The starting design was a nanobody modelled against a 2Fe-2S ferredoxin-type domain-containing protein from Hymenobacteraceae. It sat on a surface made mostly of loops, touching it with all three complementarity-determining regions (CDRs) and part of the framework.

Target sequence: MPNLVVQNLANRVVKVAQGQTLLKALQADYIDWMHACGAKGRCTTCRLVVVEGLQHFGPLTESEEKCRAKGRLNDNERLACQCTLTGGDAIGLVPEQTKLPHLTYTD

Starting nanobody: QLQLVESGGGLVQAGGSMRLSCAASGSIINYLMGWHRQAPGKQRELVAAIFRRYTDYDDSVKGRFTISRDNTKNTVYLQMNSLKVEDTAVYYCARNEYRGYRKQTYWGQGTQVTVSS

Residues are numbered sequentially along each chain, without an antibody numbering scheme. All structures and outcomes came from computed predictions, and none was measured.

The binder's CDR3 lay along target residues Y30 to A36, while its L32 and F51 both rested against target M34. Nearby, the binder's acidic D56, D58 and D59 faced a basic patch formed by target R42, K70 and R72. Each trial mutated the incumbent, meaning the best binder design so far, and was judged against it.

Trial 1 made the mutation Y101G in CDR3. The tyrosine had lain against target Y30, I31 and D32, with a hydrogen bond from its backbone to D32. The variant was a better predicted binder and became the incumbent. Glycine kept that bond, and neighbouring contacts rearranged: binder Y98 and R99 now engaged target D32, while bonds to target A36 disappeared. A more flexible backbone may have let the loop settle more comfortably.

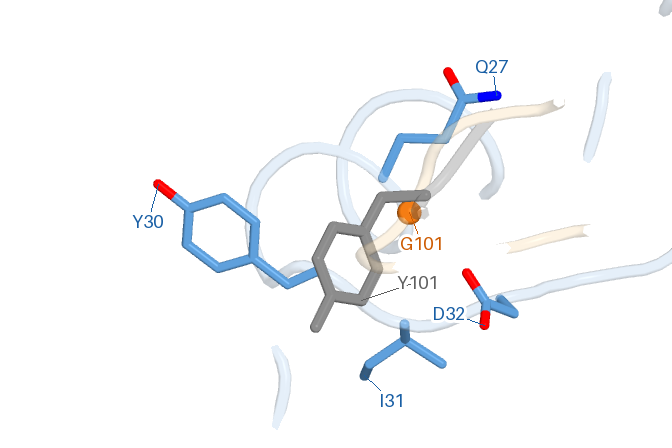
Y101G beside target Y30, I31 and D32, with the old side chain in gray, the new residue in orange and the target in blue. The close-ups each come from a single predicted structure, whose polar contacts are dashed; the text counts only contacts that most of the models share.

Trial 2 introduced Y98S, replacing a CDR3 residue that touched target D32, M34, H35 and L100 and hydrogen-bonded to H35 and H102. The result was a far poorer predicted binder. It could not be placed reliably on the target, which suggested that the large ring was an anchor that serine could not replace.

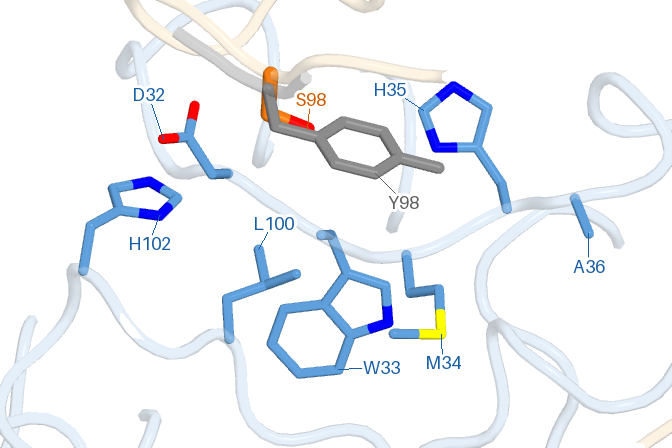
Y98S among target D32, M34, H35, L100 and H102.

In trial 3, Y54V changed a CDR2 tyrosine that contacted target T45, Q97 and T98 and hydrogen-bonded to R47. Predicted binding was about the same, and the incumbent stayed. Valine reached only target Q97, so the tyrosine's other interactions apparently brought little net benefit.

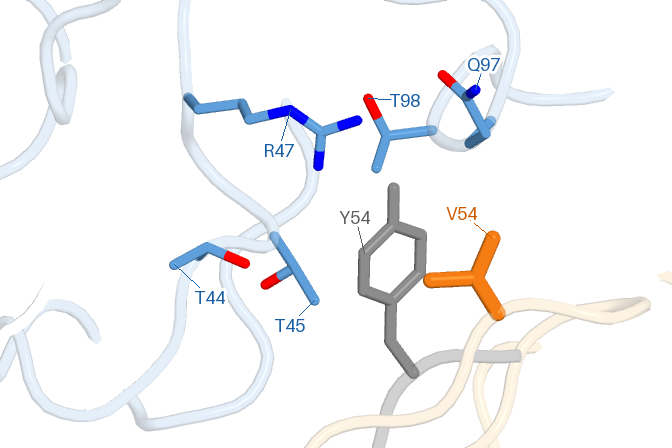
Y54V near target T45, R47, Q97 and T98.

Trial 4, D58E, lengthened a CDR2 acid that only grazed target R42 in the incumbent. The variant was a comparable predicted binder and was not kept. Glutamate formed a salt bridge with R42, but the cost of ordering a longer side chain may have cancelled the gain.

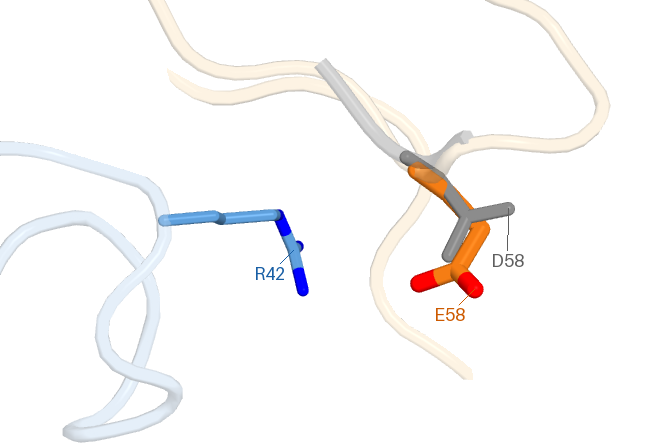
D58E next to target R42.

Trial 5 combined F51E and D56G in CDR2 with G101N in CDR3. F51 had leaned on target M34 and T98, D56 had touched target C37 and C43 and paired with R42, and the G101 backbone had bonded to target D32. This was a much poorer predicted binder, with no dependable placement. Putting a charge in a hydrophobic contact and removing a salt bridge were both plausible causes, but the mutations could not be judged separately.

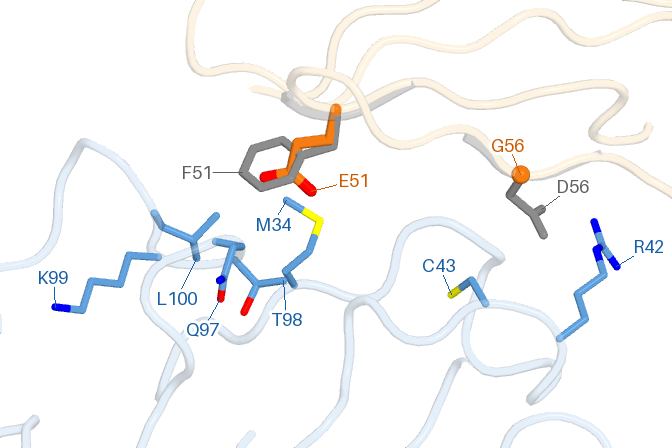
F51E and D56G overlaid on the incumbent's pose, with target M34, R42, C43 and T98.

Trial 6 altered CDR3 with N96E, G100N and R102K. N96 had no consistent partner, G100 bonded through its backbone to target D32, and R102 brushed the same aspartate. A far better predicted binder emerged, and all three mutations were carried forward. E96 now lightly touched target H35 and A36, while the other two positions kept their contacts. Such small differences neither explained the large gain nor showed which mutation supplied it.

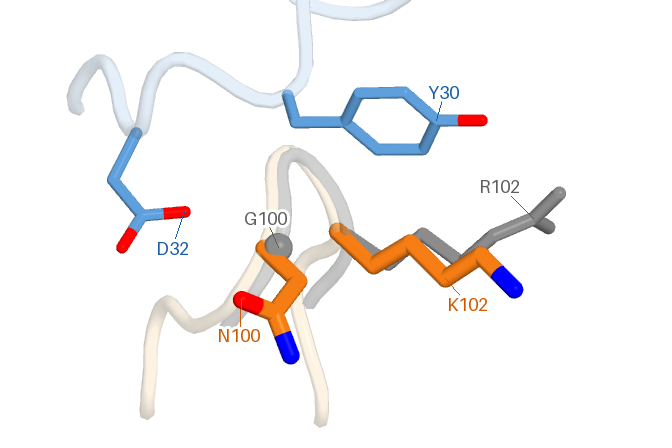
G100N and R102K with target Y30 and D32.

Trial 7 applied G101Y, restoring tyrosine where glycine made only a backbone bond to target D32. The variant was a poorer predicted binder. The ring again met target Y30 and I31, but binder Y98 and R99 lost their contacts with target D32. This largely reversed trial 1, suggesting that bulk here came at the expense of the rest of the loop.

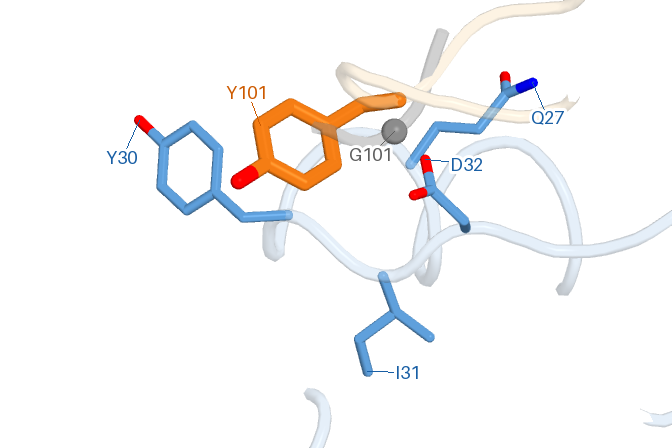
G101Y beside target Y30, I31 and D32.

In trial 8, D56K reversed a charge in CDR2. The incumbent's aspartate touched target C43, hydrogen-bonded to both the backbone and side chain of T44, and formed a salt bridge with R72. Predicted binding was far poorer, and no trustworthy pose was found. Lysine could not accept hydrogen bonds as aspartate did, and was probably repelled by the arginine.

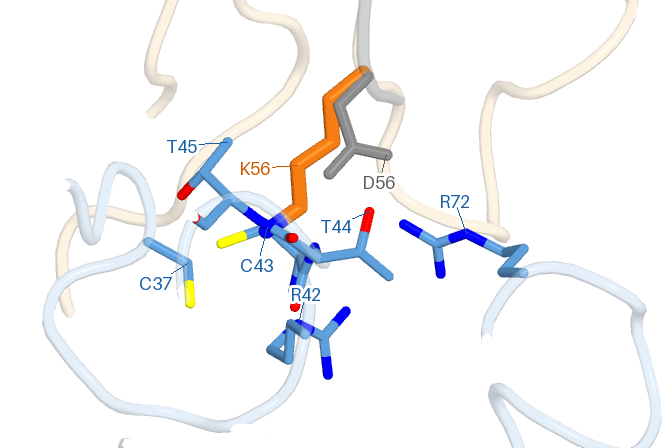
D56K overlaid on the incumbent's pose, with target C43, T44 and R72.

Trial 9, L32W, enlarged the CDR1 leucine that lay against target M34 and A36. It gave a much poorer predicted binder. Tryptophan kept both partners and also reached target T45, so lost contacts were not the explanation. The ring may simply have been too bulky for the site.

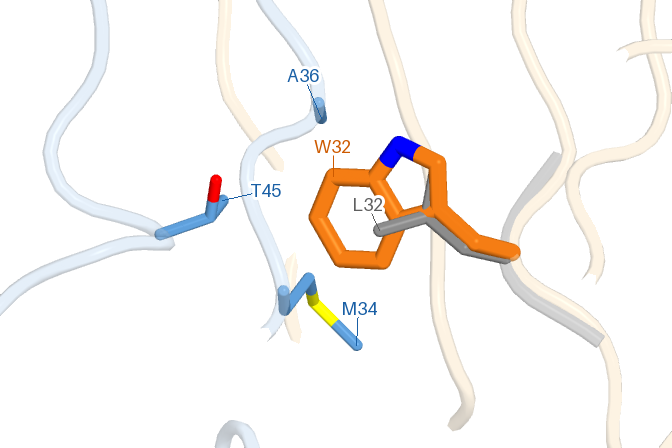
L32W with target M34, A36 and T45.

Trial 10 made R99W at a CDR3 position that held target D32 through its backbone. The variant was neither a better nor a poorer predicted binder, and arginine stayed. Tryptophan preserved the bond, as would be expected of an interaction that did not use the side chain.

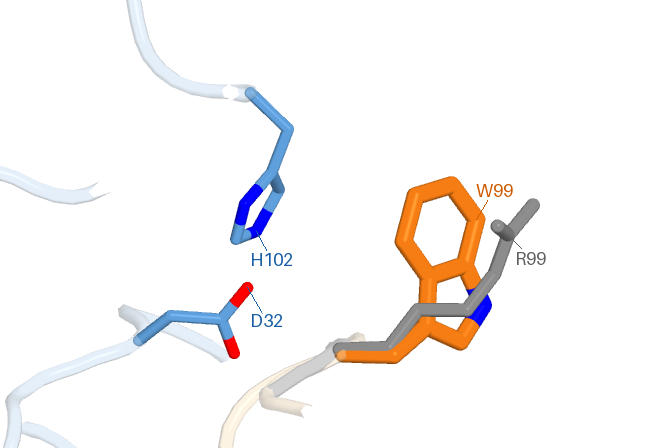
R99W near target D32 and H102.

In trial 11, R52K exchanged a CDR2 arginine that made only glancing contact with target P101. The outcome was a poorer predicted binder. Lysine kept the charge and gained a hydrogen bond to the backbone of target K99, so the contacts left the decline unexplained.

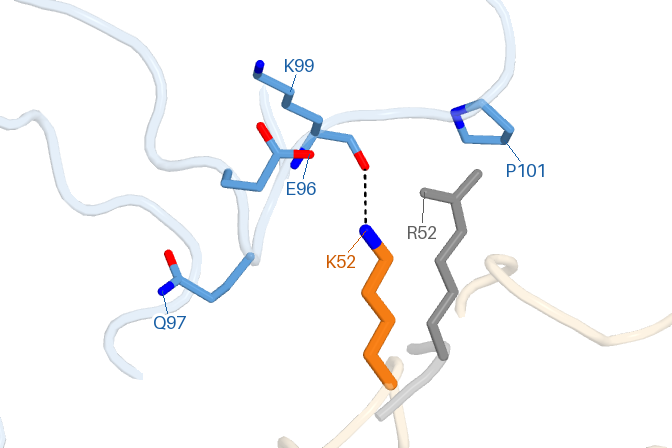
R52K near target Q97, K99 and P101.

Trial 12 brought together E96S, G101Y and Q104E in CDR3. E96 had skimmed target H35 and A36, G101 had bonded to target D32, and Q104 had no regular contact. The combination was a far poorer predicted binder. Neither S96 nor E104 engaged the target, and Y101 rearranged the loop's contacts as in trial 7. The tyrosine probably caused part of the loss, with one or both of the other mutations adding to it.

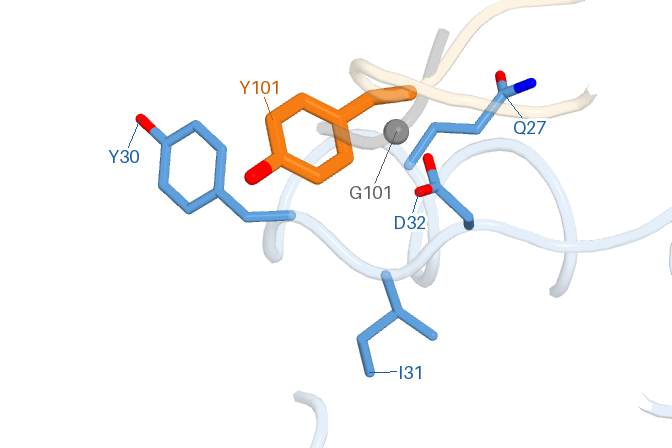
G101Y, from the combined variant, with target Y30, I31 and D32.

Trial 13, Y54F, removed the hydroxyl from a CDR2 tyrosine that now hydrogen-bonded to target T44 and R47 and lay against T45, Q97 and T98. This made a better predicted binder, which replaced the incumbent. Phenylalanine retained the packing without the hydrogen bonds. Those bonds may not have repaid the cost of stripping water from the hydroxyl. On that reading, valine had broken even in trial 3 by shedding both a costly hydroxyl and a useful ring.

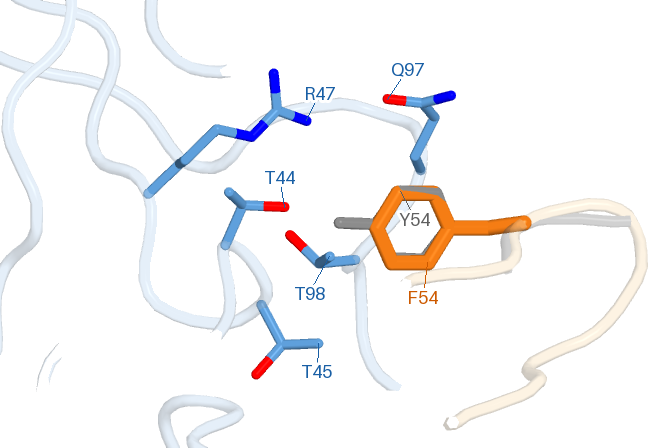
Y54F among target T44, T45, R47, Q97 and T98.

Trial 14 introduced D56S in CDR2, where the aspartate still engaged target C43, T44 and R72. The variant was a much poorer predicted binder. The nanobody shifted, with serine bonding to the backbone of target A69 and touching K70. Binder framework residues also lost contacts, R44 with target K40 and L46 with target A36 and C43. The carboxylate therefore seemed to help position the whole binder.

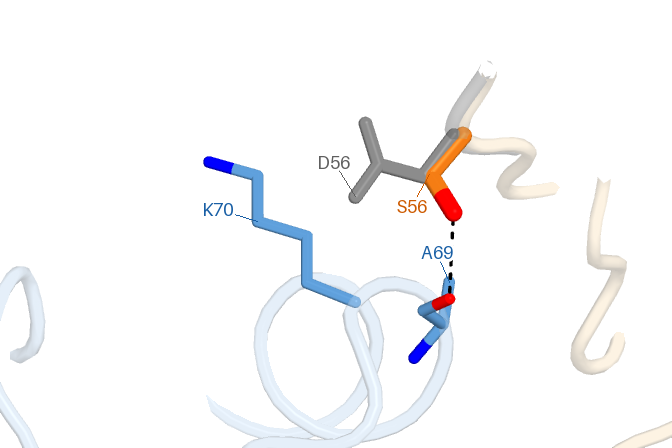
D56S with target A69 and K70, the incumbent overlaid on the variant's pose.

In trial 15, N100S shortened a CDR3 residue whose backbone bonded to target D32. Predicted binding was essentially unchanged, and N100 remained. Serine made the same bond, suggesting that the side-chain amide was dispensable.

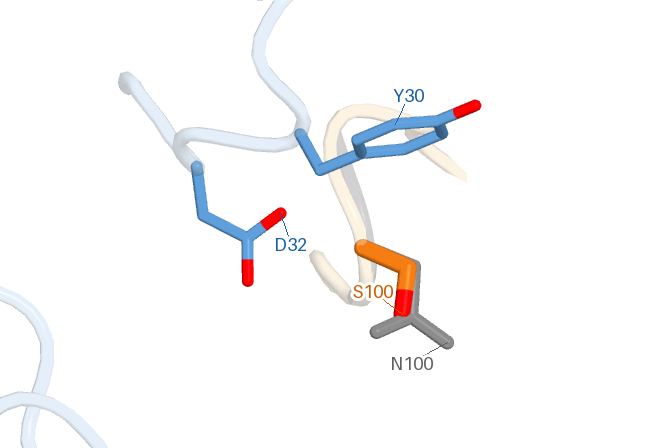
N100S beside target Y30 and D32.

Trial 16 joined R52F and D56G in CDR2 to N100V in CDR3. R52 had grazed target P101, D56 had held target C43, T44 and R72, and N100 had bonded to target D32. Together they produced a far poorer predicted binder. F52 and G56 had no lasting contacts, and binder R44, L46 and F54 each lost an interaction, whereas V100 kept its bond and touched target Y30. Given trials 8 and 14, removal of D56 was the likeliest cause, although it was not isolated here.

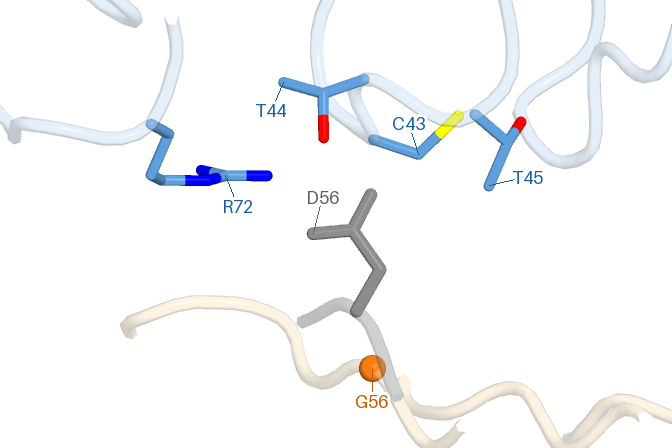
D56G with target C43, T44, T45 and R72.

Trial 17, N100E, placed an acid at the CDR3 position where asparagine made a backbone bond to target D32. It yielded a similar predicted binder, so the incumbent stood. The bond survived despite the like charges, perhaps because the side chain pointed away from the aspartate.

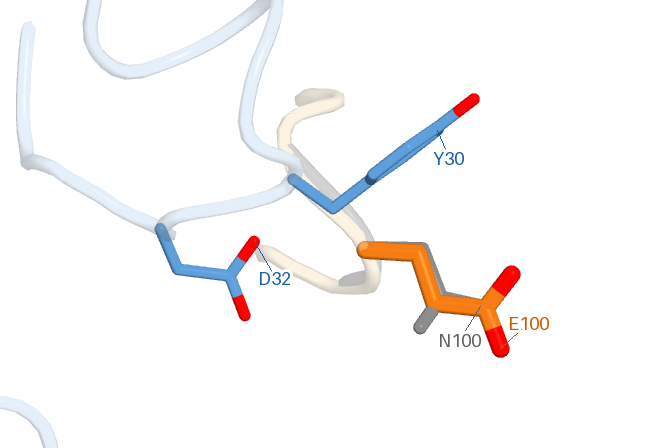
N100E beside target Y30 and D32.

Trial 18 combined N100G, G101Y and Q104E in CDR3. The backbones of N100 and G101 had bonded to target D32, and G101 also to the backbone of target Y30, while Q104 had no stable partner. The variant was a much poorer predicted binder. G100 kept its bond and E104 remained unengaged, but Y101 exchanged both hydrogen bonds for packing against target Y30. Tyrosine was again the main suspect, though Q104E, never tried alone, accompanied it in both of its large losses.

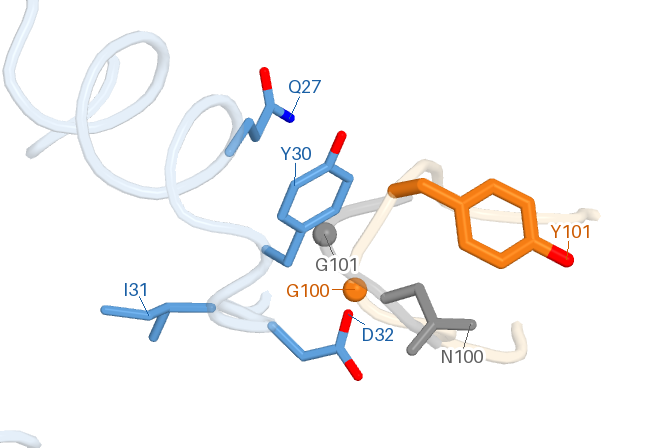
G101Y and N100G near target Y30, I31 and D32.

Trial 19 made E96S alone, replacing a CDR3 glutamate that now rested against target A36. The result was a poorer predicted binder. Serine made no consistent contact, and binder L46 lost touch with target C43. The longer acidic side chain thus appeared useful, and may have supplied some of the gain in trial 6.

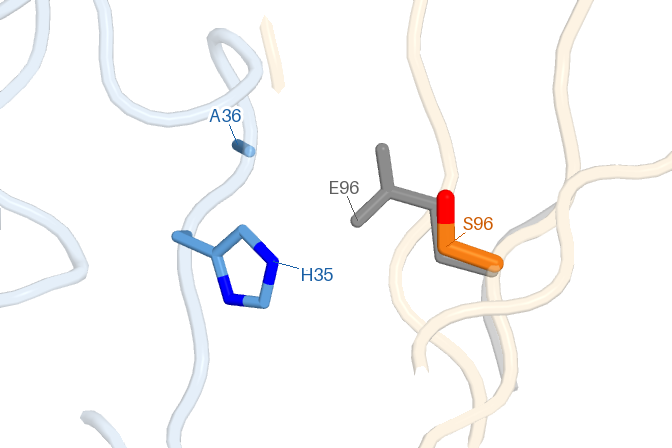
E96S near target H35 and A36.

The best design overall was the incumbent from trial 13, carrying Y54F, N96E, G100N, Y101G and R102K. It was a far better predicted binder than the starting nanobody, and its interface was modelled with confidence.

Final nanobody: QLQLVESGGGLVQAGGSMRLSCAASGSIINYLMGWHRQAPGKQRELVAAIFRRFTDYDDSVKGRFTISRDNTKNTVYLQMNSLKVEDTAVYYCAREEYRNGKKQTYWGQGTQVTVSS

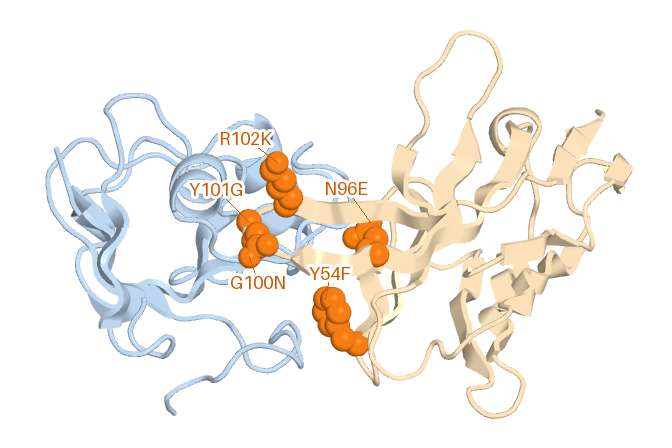
The final complex, with the target in pale blue, the binder in pale orange and the mutated side chains as orange spheres.

Against this target, the predictions favored a binder with two anchors: an aspartate at position 56, engaging target T44 and R72, and a tyrosine at 98, lying across target D32 to H35 and L100. Every replacement tried at either position gave a far poorer predicted binder. Around them, the preferred residues were leucine at 32 against target M34 and A36, phenylalanine at 54 against target T45, Q97 and T98, glutamate at 96 beside target A36, and arginine at 52. Binder F51 also covered target M34, but was never tested alone.

Along target Y30 and D32, the predictions favored hydrogen bonds from the CDR3 backbone, with glycine at 101. Binder positions 99 and 100 tolerated different side chains, and either acid served at 58. The changes to avoid were removing or reversing the charge at 56, stripping the ring from 98, and placing a bulky aromatic residue at 32 or 101, even where it added contacts of its own.